# Shaping a minibinder against ribosome hibernation promoting factor

The target was ribosome hibernation promoting factor from Pseudomonadota, a protein that helps bacteria hold their ribosomes in an inactive state. The site was largely helical and rich in lysine and arginine, with some exposed hydrophobic side chains and an adjoining strand and loop.

Target sequence: MQILVTGKHFDVTQATHQHITEKLKRLGRYMDDSASAHVVLQLEKARCLAEGTITAKGTRLHASAETKDMYSAIDSMAIKIERQVLKHKNKISSHHRDEDALKIKEET

Starting binder, 70 residues: PSIDELLEEFDEDERAVARRDLERLFDYYRRHGLEGLIRYMAREPEDIDDEVYVFAYGAAADAAEELEAQ

Predicted complex (target, then binder):
Amino acid sequence: MQILVTGKHFDVTQATHQHITEKLKRLGRYMDDSASAHVVLQLEKARCLAEGTITAKGTRLHASAETKDMYSAIDSMAIKIERQVLKHKNKISSHHRDEDALKIKEET
Amino acid sequence: PSIDELLEEFDEDERAVARRDLERLFDYYRRHGLEGLIRYMAREPEDIDDEVYVFAYGAAADAAEELEAQ
Repeated sequence: MQILVTGKHFDVTQATHQHITEKLKRLGRYMDDSASAHVVLQLEKARCLAEGTITAKGTRLHASAETKDMYSAIDSMAIKIERQVLKHKNKISSHHRDEDALKIKEET
Repeated sequence: PSIDELLEEFDEDERAVARRDLERLFDYYRRHGLEGLIRYMAREPEDIDDEVYVFAYGAAADAAEELEAQ
């Protein structure tokens, strides 16, 4: 998975980049190696915003979180994307869910 | 949200495991607060089912955002 991190009005440290990479590694269990991520970090006074967009084969996922701590914002953003991934994967990859989705498509 | 309401998202086979793990996490939250729970879950505990982990951590993240909105 290729990960691009952009810091608005500040330089992203290697420690922060590595933290983002470690949290997004969990997505590798559910997504192709060809998936890419773009994370935008923003600091405004006492608030930290993390926005992430994951682009994979036929799928685009987006989440954001705003907290007092940059690492907490990153963690929250990552888990929100992971919830979306699990919902998407459950609709496509489950054998009974695949049957339901297939029946909807095949009945037309 | 109650434990019972969260369990409705799970298949019958998975509900016993989900309830057990949710009860552990609620007990942890009660003992250590929201910050403690988030810190614990950020370390990716191995004893928690993956689906329970994702839903519980997402709920904790939502609660933290509400707290900061005050």

Every structure and effect on binding described here came from computation rather than experiment. Each mutant was built on the baseline, meaning the best design up to that point. The first baseline was the starting binder, which could not be placed reliably on the target.

## The binder's third and fourth helices

The first change was P to L at position 45, in the third helix, where the proline had no dependable contacts to go by. The modelled interface was plausibly more stable afterwards, and this mutant became the baseline. L45 lay against the target's I79, and its backbone hydrogen-bonded to the target's R26. Leucine probably offered better hydrophobic cover and suited the helix better than proline.

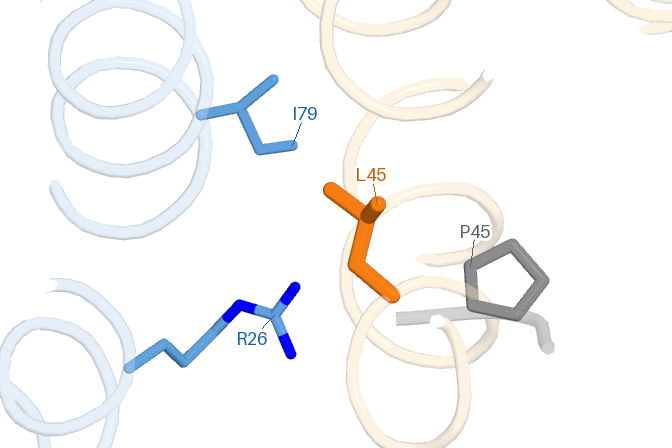
P to L at position 45 near target R26 and I79, with the old binder overlaid on the new pose, the old side chain gray, the new one orange and target residues blue. These views use one predicted model apiece and draw its polar contacts as dashes; a bond that most other predictions lack is treated as absent in the text.

Next came F to M at position 55, in the fourth helix, where the ring rested on the target's R83, L86 and K87. Modelled with the target, this variant was seemingly a much weaker binder and was set aside. Its placement became uncertain, suggesting that this baseline relied on the rigid ring.

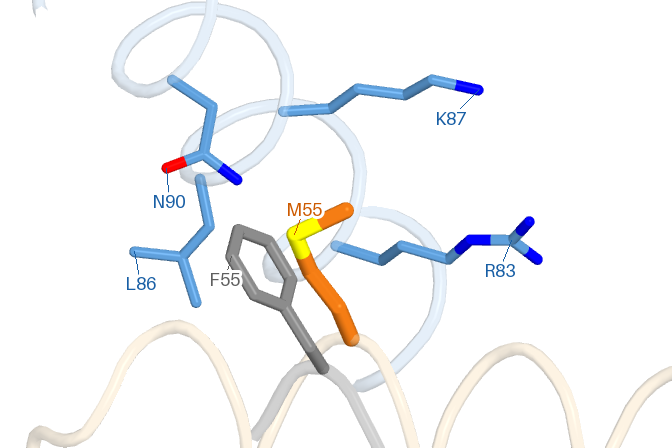
F to M at position 55, beside target R83, L86, K87 and N90.

M to L at position 41 altered a third-helix residue that leaned on the target's I79. Introduced into the baseline, it produced a predicted loss in binding. No trustworthy pose emerged, perhaps because branched leucine fitted less readily than flexible methionine.

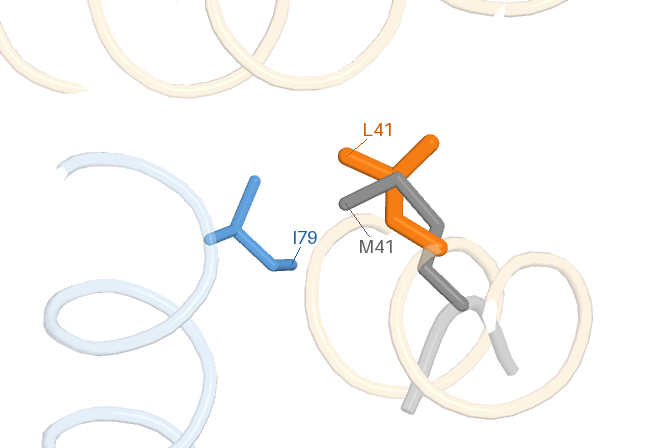
M to L at position 41, beside target I79.

G to R at position 36, in the same helix, replaced a residue with no consistent target contact. The computed interface was plausibly more stable, and R36 joined L45 in the baseline. The arginine made no lasting contact either, so contacts did not explain the gain. Replacing glycine may have steadied the helix.

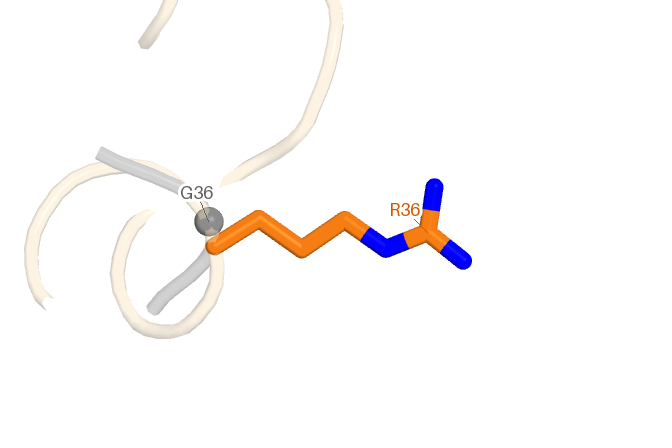
G to R at position 36, with no target residue near enough to draw.

## The connecting loop and the first helix

I to L at position 48 fell in the loop between the third and fourth helices, where the backbone hydrogen-bonded to the target's R26. The modelled variant was seemingly a weaker binder. L48 only grazed R26 and lacked that bond, so isoleucine's shape may have helped position the loop.

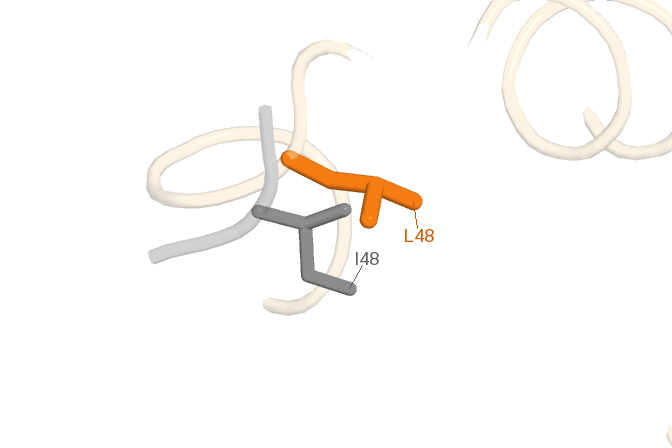
I to L at position 48, with no target residue near enough to draw.

E to W at position 9, in the first helix, replaced a glutamate that formed salt bridges with the target's R83 and K87. It produced a large predicted loss in binding and left the pose unresolved. Tryptophan was bulky and uncharged, probably a poor partner for this positive patch.

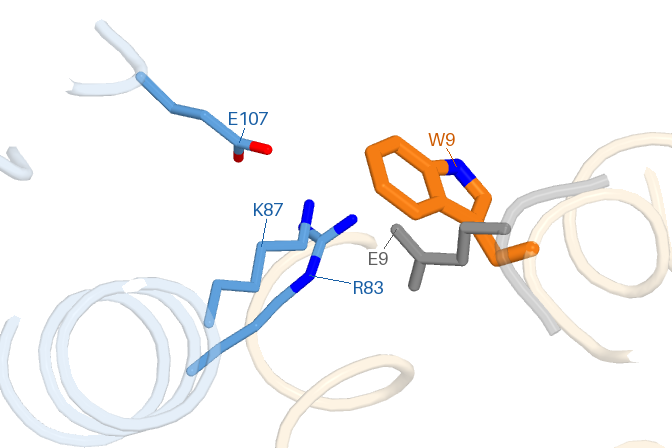
E to W at position 9, overlaid on the earlier pose near target R83, K87 and E107.

## Along the fourth helix

A to G at position 59 removed a methyl group that just brushed the target's R83. The modelled interface was plausibly far less stable, with no reliable placement. So slight a contact hardly explained this; glycine more likely loosened the helix.

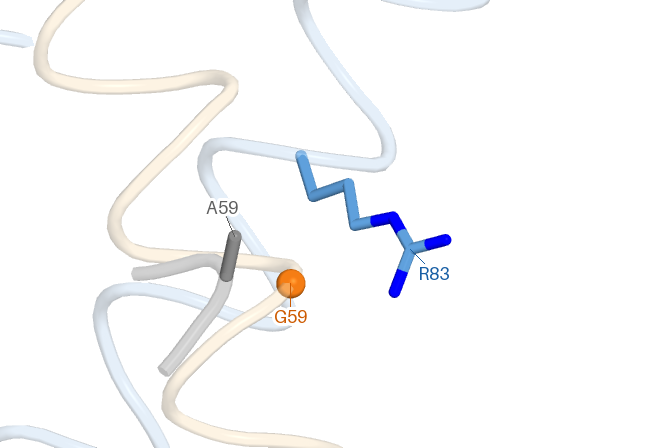
A to G at position 59, beside target R83.

E to I at position 65 altered a well-connected residue. On the target, this glutamate touched A65, hydrogen-bonded to S76 and the backbone of E66, and formed a salt bridge with K80. The modelled variant was seemingly a much weaker binder, and its position was uncertain. Isoleucine's side chain could supply neither hydrogen bonds nor charge, which probably accounted for the drop.

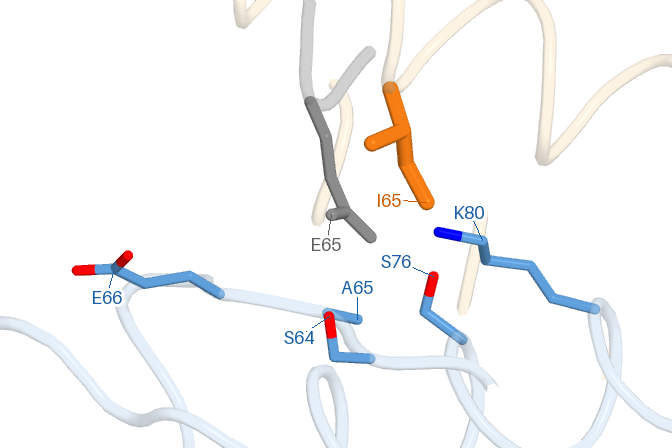
E to I at position 65, among target S64, A65, E66, S76 and K80.

E to T at position 51 replaced a glutamate that lay along the target's L86 and paired with its K89. The change produced a large predicted loss in binding, and no convincing pose remained. Short, neutral threonine presumably could not combine hydrophobic contact with charge pairing.

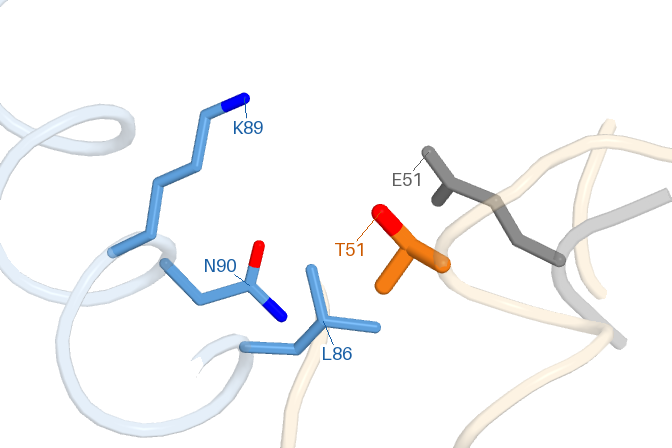
E to T at position 51, beside target L86, K89 and N90.

## Facing the target's strand and loop

E to M at position 35 affected a third-helix glutamate that nestled against the target's T67, K68 and S72 and hydrogen-bonded to the K68 backbone. The computed interface was plausibly less stable. Methionine touched K68 and D69 instead, and the missing hydrogen bond was a likely cause.

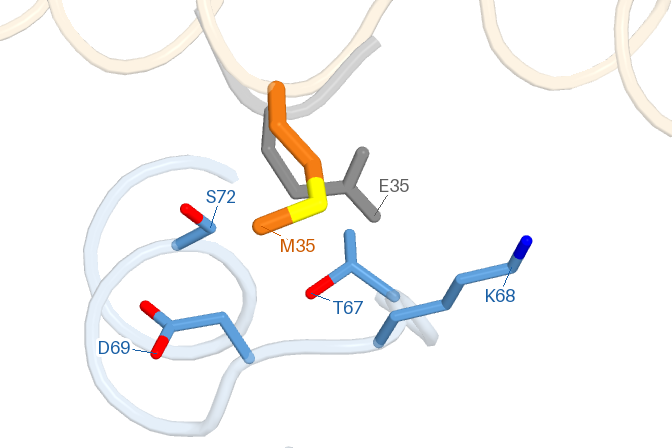
E to M at position 35, near target T67, K68, D69 and S72.

E to F at position 35 put an aromatic ring in place of the same glutamate. The modelled variant was seemingly a much weaker binder and could not be positioned with confidence. The ring lacked a hydrogen-bond acceptor and may also have crowded the target's loop.

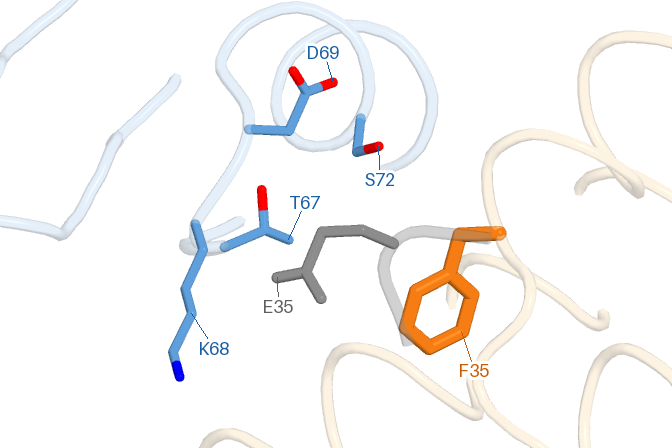
E to F at position 35, near target T67, K68, D69 and S72.

E to W at position 35 tried a larger ring there. It produced a large predicted loss in binding, again without a dependable pose. Together, these mutants suggested that the spot needed glutamate's polar tip and tolerated rigid bulk especially poorly.

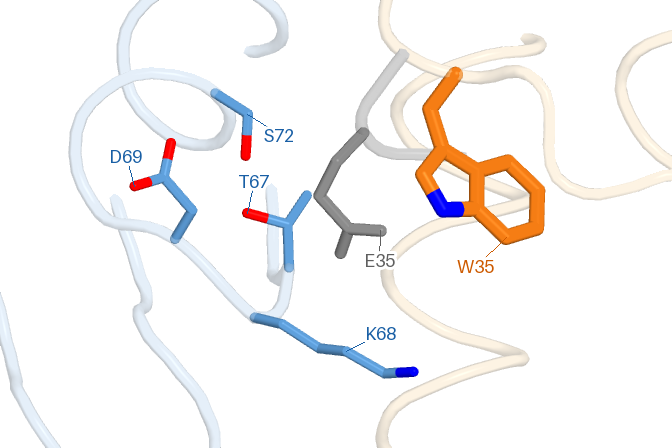
E to W at position 35, overlaid on the earlier pose near target T67, K68, D69 and S72.

## Across the target's helices

E to Q at position 46, in the third helix, neutralized a residue salt-bridged to the target's K23. The modelled interface was plausibly far less stable, and the pose became doubtful. Because glutamine is nearly the same size, the charge itself probably mattered.

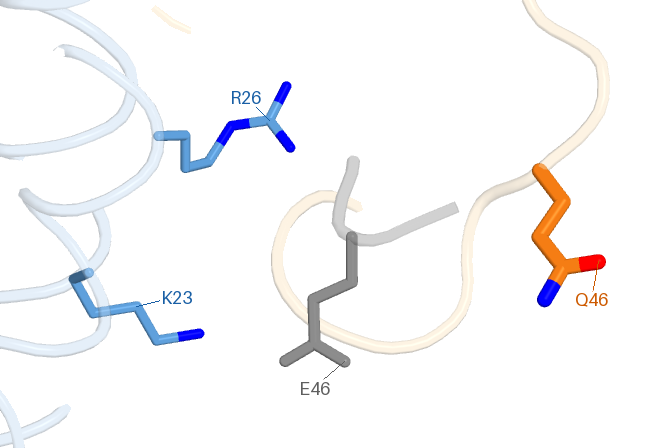
E to Q at position 46, overlaid on the earlier pose near target K23 and R26.

G to D at position 58 added an acid where the fourth helix lightly touched the target's I79, K80 and R83. The modelled variant was seemingly a much weaker binder, with no settled placement. Despite the positive neighbors, there was probably too little room for aspartate.

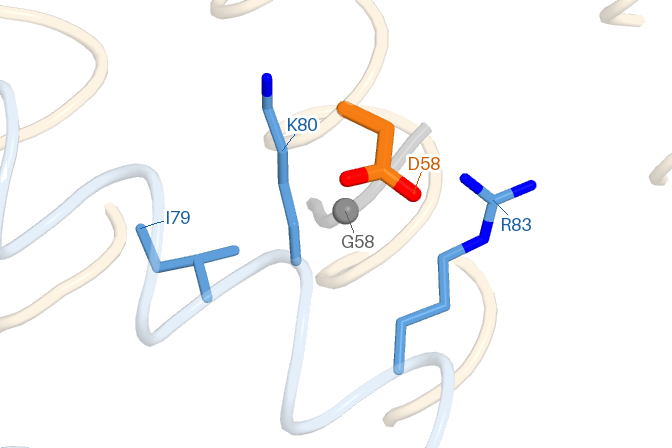
G to D at position 58, overlaid on the earlier pose near target I79, K80 and R83.

F to M at position 55 was then repeated, with the ring still resting on the target's R83, L86 and K87. Introduced into the baseline that now carried R36, it produced a predicted gain in binding and was kept. Methionine touched the same residues, so contacts did not explain the reversal. Perhaps a binder steadied by R36 could profit from a more flexible side chain.

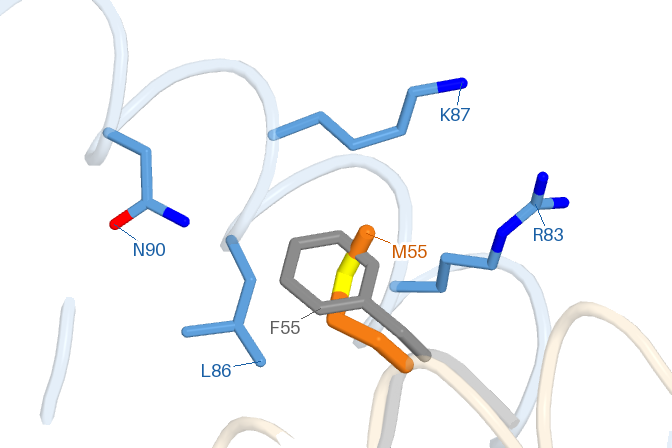
F to M at position 55, beside target R83, L86, K87 and N90.

D to A at position 49, in the connecting loop, removed an aspartate paired with the target's R26 and R29. The computed interface was plausibly far less stable, and the binder had no clear placement. Those salt bridges had probably anchored the loop.

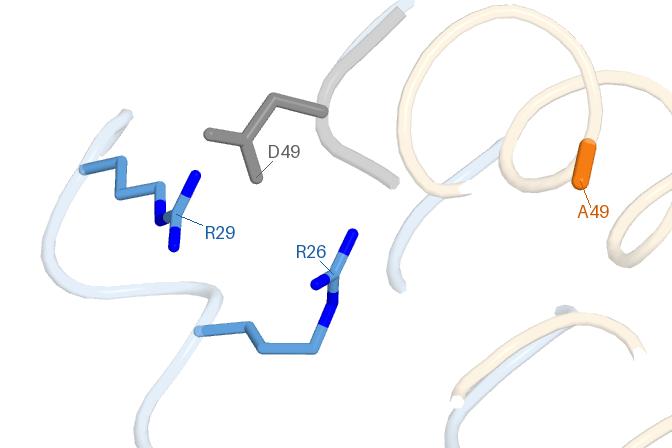
D to A at position 49, beside target R26 and R29.

M to L at position 41 was also revisited, with methionine still against the target's I79. The modelled variant was seemingly a weaker binder. Leucine retained the contact this time, so both attempts pointed to a subtler mismatch in shape.

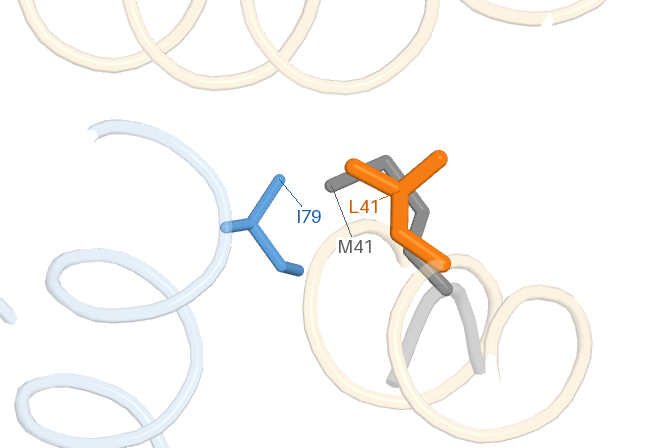
M to L at position 41, beside target I79.

D to S at position 62, in the fourth helix, replaced an aspartate that lay against the target's K80 and formed salt bridges with it and R83. The change made essentially no difference to predicted binding and was not kept. Serine merely skimmed both residues. The binder's E65 and E9, which also paired with them, may have made this aspartate dispensable.

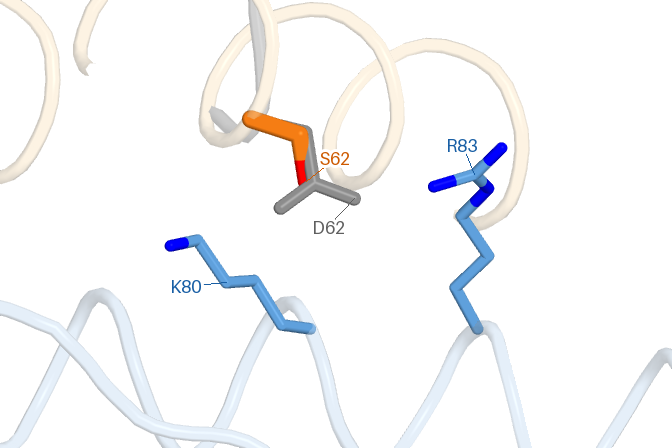
D to S at position 62, beside target K80 and R83.

## What the target wants from a binder

The best design carried P to L at position 45, G to R at position 36 and F to M at position 55. Its interface was modelled with confidence, and its predicted binding was far better than at the start.

Final binder: PSIDELLEEFDEDERAVARRDLERLFDYYRRHGLERLIRYMARELEDIDDEVYVMAYGAAADAAEELEAQ

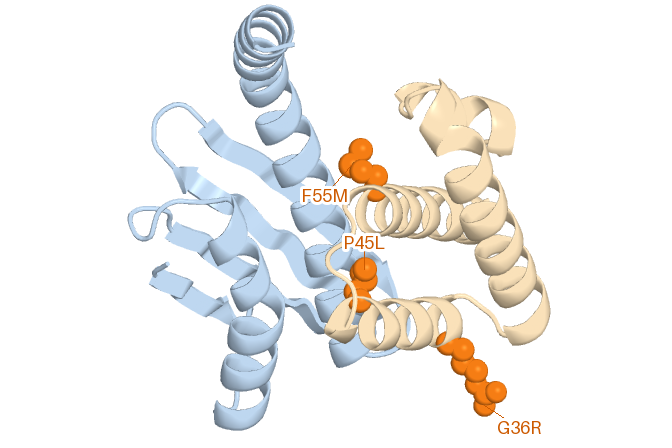
The final complex, with the target pale blue, the binder pale orange and the side chains that differ from the start as orange spheres.

The predictions favored hydrophobic contacts surrounded by well-placed acids. The binder's M41 and L45 covered the target's I79, while V54 and M55 met its L86, though methionine at 55 helped only once R36 was present. The binder's E9, E46, D49, E51 and E65 paired with the target's lysines and arginines, and E35 hydrogen-bonded to its loop backbone. Among the acids tested, only D62 appeared expendable.

The predictions also favored isoleucine at binder position 48, glycine in the apparently tight space at 58, and residues with more helical tendency than glycine at 36 and 59. They argued against neutralizing the anchoring acids, putting aromatic rings at 9 or 35, and treating leucine as interchangeable with M41 or I48.